Refining a minibinder against a DUF3293 protein

The target is a DUF3293 domain-containing protein from Burkholderiales: MNVLPPALLRAYEETEYHVGGDTPLVLRIGQHSAALKALHQRYAVACSAVLTAANPHSQLHDPASNALRQRGLAHDIAALGLPCVDARGQHPANGWPAEASFWVPGIDIQMARQLGMRWEQNAFVFCGADAVARLVLPGCGKPGSKA

The starting design is a minibinder of 88 residues: MLSKEEIDKLSNKELKRLFFKLAQIFNKRFAKGKSDDEISEKILKQLKYVLERLKNSKDSDAEFFEFIELQHHNKRIKKLFKEVLKKQ

All structures here are computed, so every effect on binding is a prediction rather than a measurement.

The binder meets the target mainly through two helices. On helix 2, F20 rests against target L60, G95, W96 and P97, K16 lies against target N94, and K13 and Q24 hydrogen-bond to the target backbone at P92 and H61, respectively. On helix 4, F67 covers target A11 and W96, L70 sits against target P5, A7 and L8, and E63 and E66 form salt bridges with target R10. Binder Q71 and the backbone on either side of it hydrogen-bond to the target loop from S58 to L60. This design is the first baseline, and each mutant is built on and compared with the current one.

1. As a result of N27L, predicted affinity increases. The asparagine on helix 2 has no stable partner on the target, whereas leucine settles against target L60. Pairing two leucines probably shields more nonpolar surface from water. This mutant becomes the baseline.

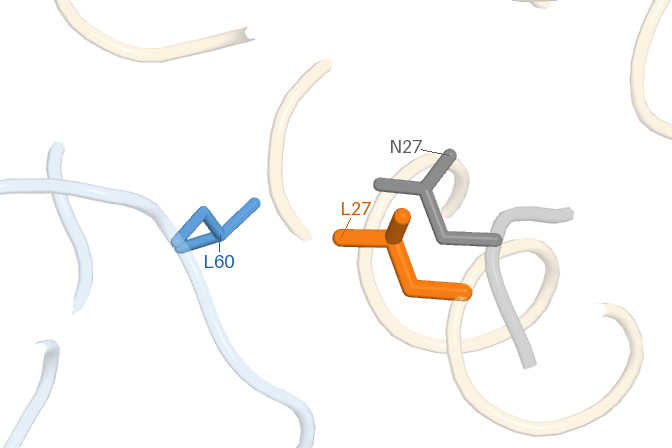
N27L beside target L60, with the old side chain in gray, the new one in orange and the target in blue. Each close-up shows one of several predicted models, with close polar atoms joined by dashes; the discussion ignores those that don't recur across predictions.

2. Consider F64L, on helix 4. The prediction: it sharply reduces binding. Phenylalanine only grazes target N94, yet with leucine the binder has no reliable placement. So faint a contact does not explain the loss, though the ring may support the binder's own fold. F64 stays.

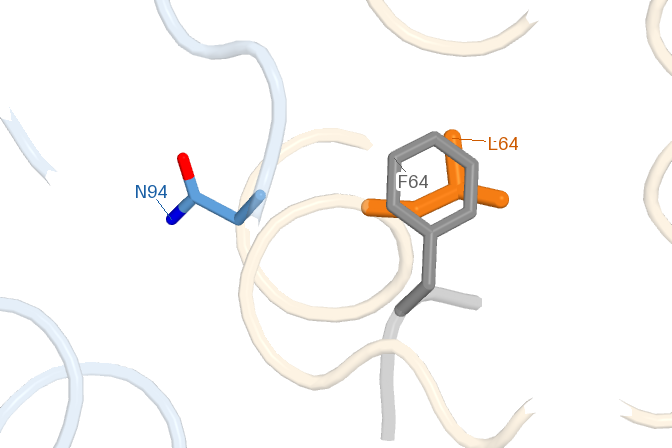
F64L near target N94, overlaid on the baseline pose.

3. When introduced together, Q24G and L70F are predicted to impair binding severely. On helix 2, glutamine touches target L60, D62 and P63 and bonds to the backbone of target H61, while glycine merely brushes L60 and may also weaken the helix. On helix 4, F70 keeps target P5 and adds L8, but its backbone bond to target Q59 disappears. Either change could be responsible, and neither is kept.

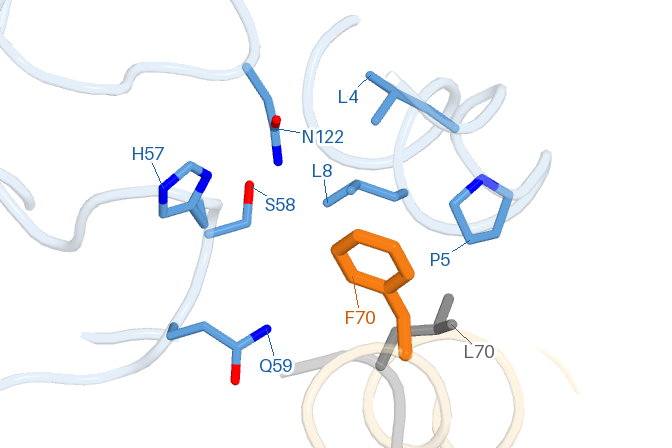
L70F among target residues including P5, L8 and Q59.

4. As a result of L70K, modeled affinity falls steeply. Lysine still touches target P5, but the backbone bond to target Q59 is again lost. A charged side chain probably suits this nonpolar patch poorly and shifts the nearby backbone. The baseline keeps leucine.

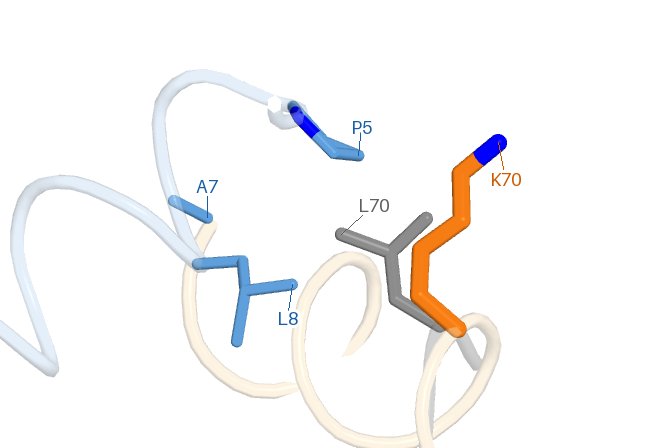
L70K beside target P5, A7 and L8.

5. Take K13Y, on helix 2. The predicted call: binding is about the same. Lysine's hydrogen bond to the backbone of target P92 gives way to tyrosine resting on target A93, apparently an even trade. The change is not kept.

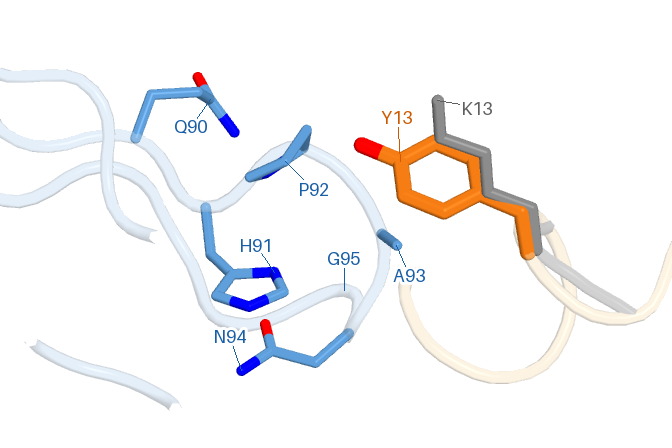
K13Y along the target stretch from Q90 to G95.

6. Introduced into helix 4, F67L has little effect on predicted binding. Both side chains touch target L8 and A11, but leucine exchanges target W96 for A7, while binder Q71 gains contact with target L8. The new packing may offset the missing ring. The baseline stands.

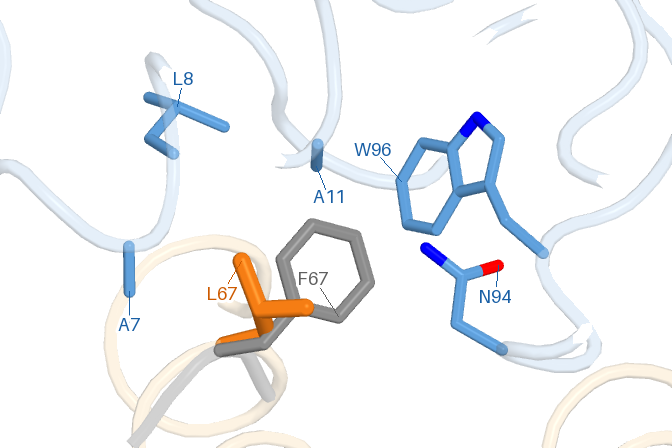
F67L with target A7, L8, A11, N94 and W96.

7. As a result of Q71R, computed affinity rises. In the current baseline, this helix 4 glutamine only leans on target W96. Arginine keeps that contact, extends along target L8 and S58, and bonds to the backbone of S58, while its own backbone pairs with that of target L60. Its long stem and polar tip seem well matched to this mixed surface. R71 joins the baseline.

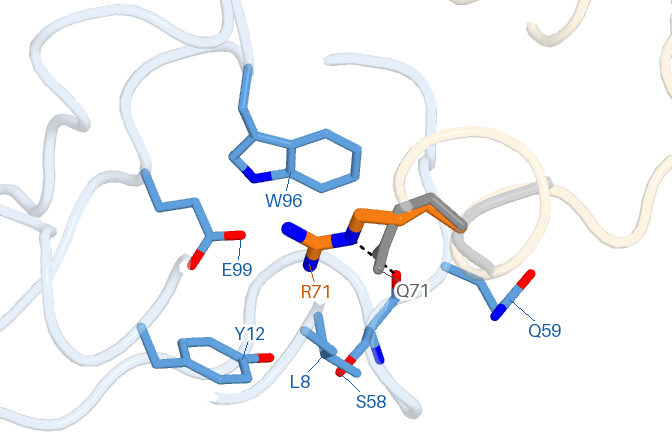
Q71R among target L8, Y12, S58, Q59, W96 and E99.

8. Now combine K13L, K16L, F20R and L70D. The prediction: binding is much weaker, with no dependable bound structure. In the baseline, the lysines meet target P92 and N94, F20 covers target G95 to P97, and L70 touches target P5. Putting charges at two hydrophobic contacts is a plausible cause, but the effects cannot be separated. All are discarded.

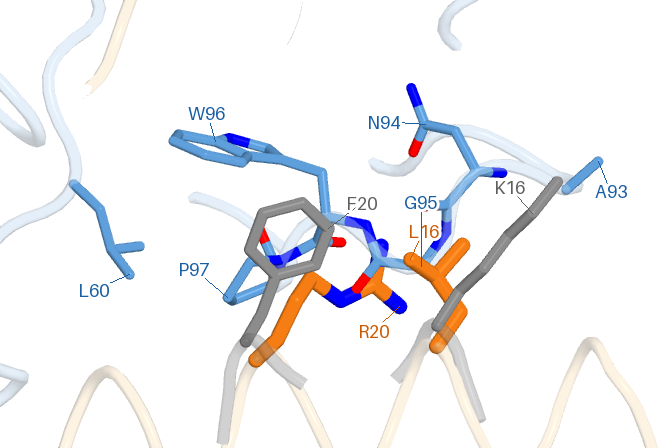
F20R and K16L overlaid on the baseline pose, near target L60 and A93 to P97.

9. When made together, F67Y, L70K, R71Q and H73S greatly impair predicted binding. The baseline residues contact target P5, A11, W96 and the loop around Q59, but the mutant's placement is too uncertain to show what survives. L70K is harmful alone and R71Q undoes a gain, so the result says little about F67Y or H73S. The baseline is unchanged.

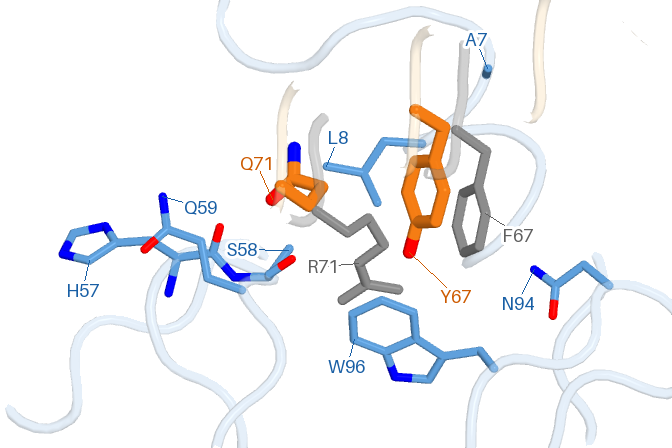
R71Q and F67Y with target residues including L8, S58, N94 and W96.

10. As a result of R17I, F20K, E66M and R71W, expected affinity drops sharply. No convincing complex emerges. In the baseline, R17 touches target G95 and E66 touches target A7, while F20 and R71 both lie against target W96. Losing the ring at 20 or crowding position 71 could each contribute. None is carried forward.

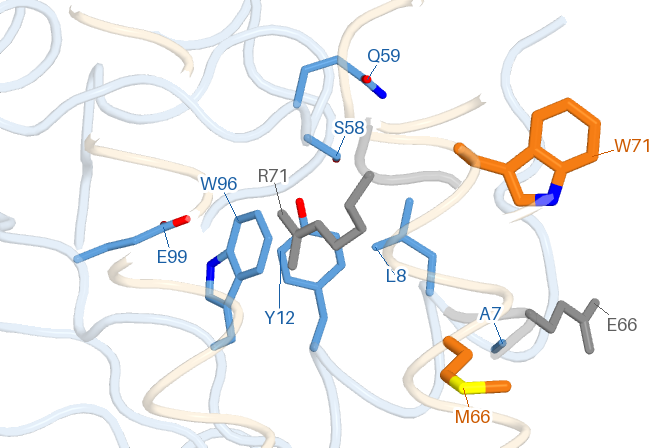
R71W and E66M overlaid on the baseline pose, near target A7, L8, S58 and W96.

11. Consider K13R, F20N, E66Q and R71Q. The predicted call: binding is greatly reduced. R13 preserves the bond to target P92, and N20 bonds to the backbone of target G95 but loses W96. Q66 scarcely reaches target A7, and Q71 gives up target L8 while retaining its hydrogen bonds. Binder L70, H72 and H73 all lose their backbone bonds to target Q59. These losses seem to outweigh new contacts, including binder L27 with target H61 and binder F67 with target L8. The mutant is set aside.

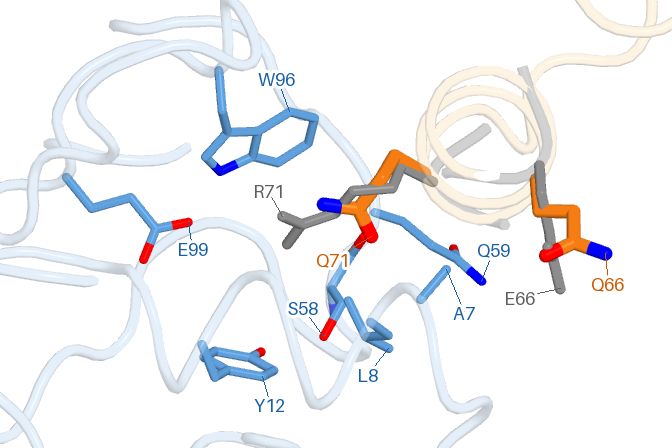
R71Q and E66Q with target residues including A7, L8, Q59 and W96.

12. When introduced into this binder, K28A and H73S improve predicted binding. On helix 2, alanine touches target D62 as lysine does. In the loop after helix 4, serine keeps histidine's packing and backbone bond with target Q59, though not its side-chain bond. Binder L27 gains target H61, and binder Q24 loses target D62. These contacts do not clearly explain the gain. Both changes enter the baseline.

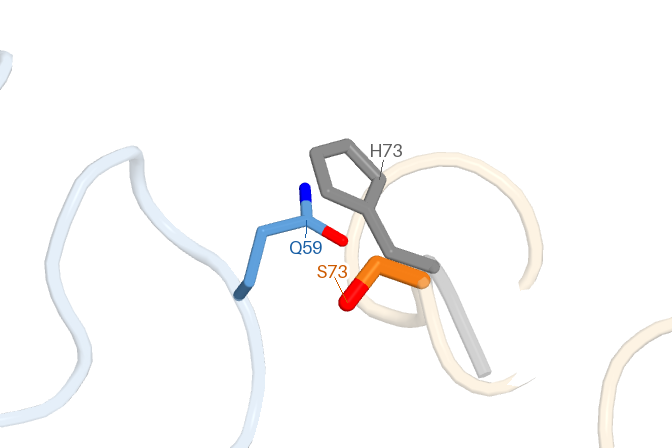
H73S beside target Q59.

13. With R17N, Q24V, F64T and R71L, modeled affinity decreases steeply. The binder finds no trustworthy position. Valine cannot reproduce Q24's bond to target H61, and leucine cannot supply R71's bond to target S58 or the salt bridge it now makes with target E99. The ring at 64 also goes, as does the arginine touching target G95, so several causes are possible. The baseline holds.

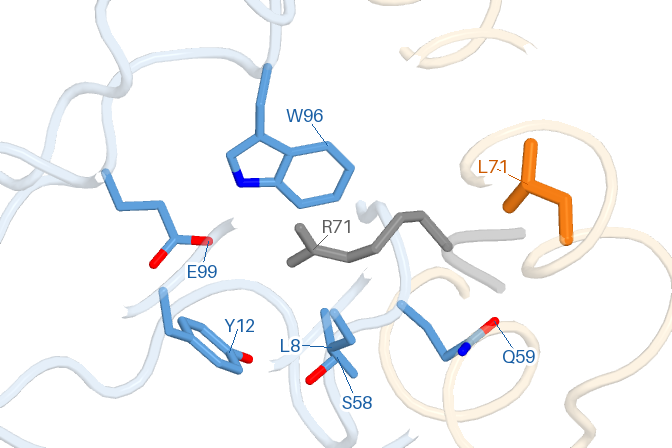
R71L overlaid on the baseline pose, near target L8, S58, W96 and E99.

14. Take K16R, L27K, E66S and F67S. The prediction: far weaker binding, with the bound arrangement unresolved. In the baseline, K16 and E66 touch target N94 and A7, L27 meets target L60 and H61, and F67 covers target A11, N94 and W96. Making positions 27 and 67 polar probably costs hydrophobic packing on both helices, though no change is tested alone. None is retained.

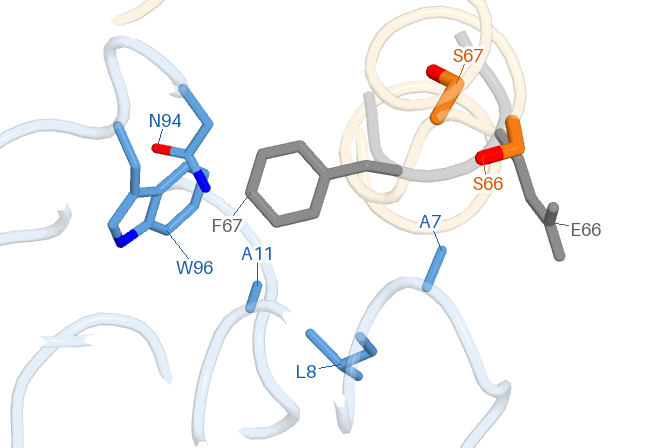
F67S and E66S overlaid on the baseline pose, near target A7, A11, N94 and W96.

15. Introduced together, A31R, F67Y, H72I and L80I improve computed binding. On helix 2, alanine hardly reaches target D62, whereas arginine forms a salt bridge with it. Y67 preserves the ring's packing and adds a hydrogen bond to target N94. Loop residue I72 stays against target L60 but loses the backbone bond to target Q59, and position 80 on helix 5 has no lasting target contact before or after. Binder E63 loses packing with target A7 and R10. The new polar links may explain the gain, but credit belongs to the whole set, which becomes the baseline.

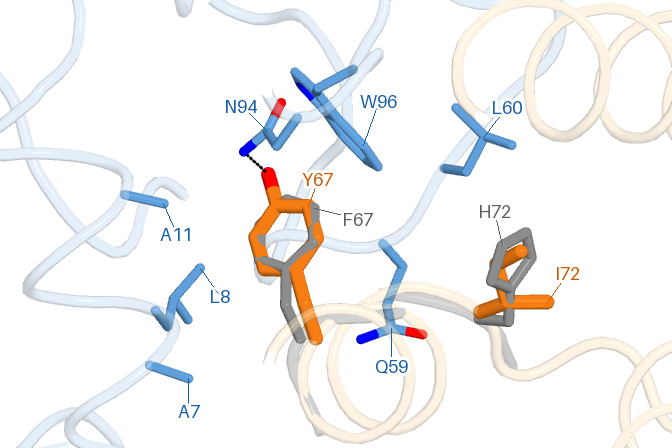
F67Y and H72I with target residues including A11, Q59, L60, N94 and W96.

16. With R17K and F64W, predicted affinity holds. Lysine on helix 2 sits more firmly against target G95 than arginine does. Tryptophan on helix 4 turns a glancing touch on target N94 into packing and a hydrogen bond to its backbone. The added contacts bring no clear benefit, so the baseline remains.

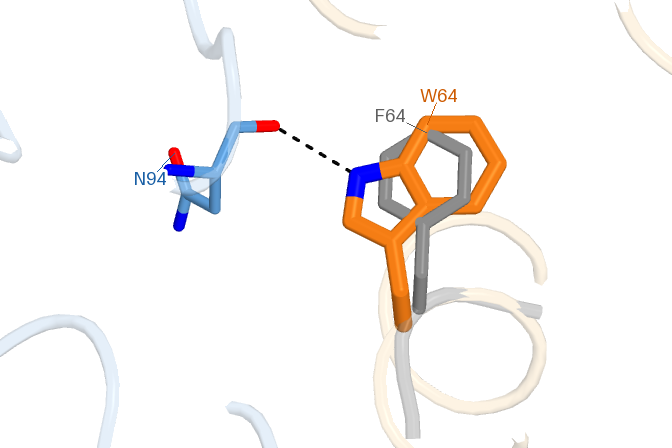
F64W beside target N94.

The best design is mutant 15, which carries N27L, K28A, A31R, F67Y, Q71R, H72I, H73S and L80I. Its interface is modeled with confidence, and it is predicted to bind far better than the start.

Its sequence is: MLSKEEIDKLSNKELKRLFFKLAQIFLARFRKGKSDDEISEKILKQLKYVLERLKNSKDSDAEFFEYIELRISNKRIKKIFKEVLKKQ

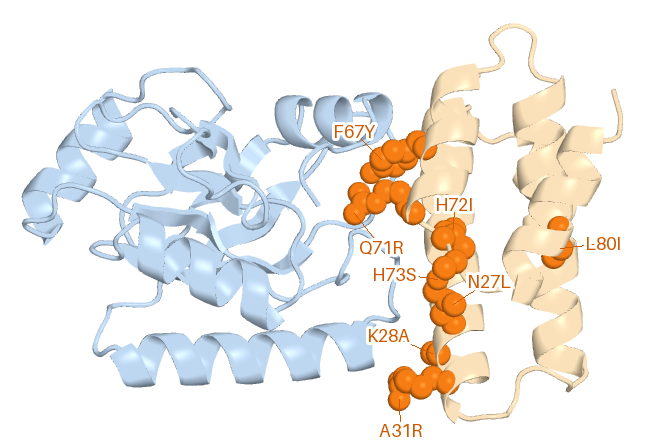
The final complex, with the target in pale blue, the binder in pale orange and side chains that differ from the start as orange spheres.

Against this target, the predictions favor hydrophobic packing bordered by polar links. Binder F20 covers target G95 to P97, L27 meets target L60, and L70 meets target P5. Position 67 suits a sizable, largely nonpolar side chain near target A11, with tyrosine also bonding to target N94. Arginine is favored at 71, where it spans target L8, S58, W96 and E99. The best design also bonds to target H61 through Q24, to target Q59 through L70 and S73, and to target D62 through R31. The support for R31, and for small residues at 28 and 73, comes only from combined changes.

The predictions tolerate tyrosine at 13 and the pairing of K17 with W64. They disfavor lysine at 70 and leucine at 64, where an aromatic ring seems to matter despite little target contact. Less directly, the combined mutants argue against charged or small polar residues at 20, 27 and 67, and against removing the hydrogen-bonding side chains at 24 and 71.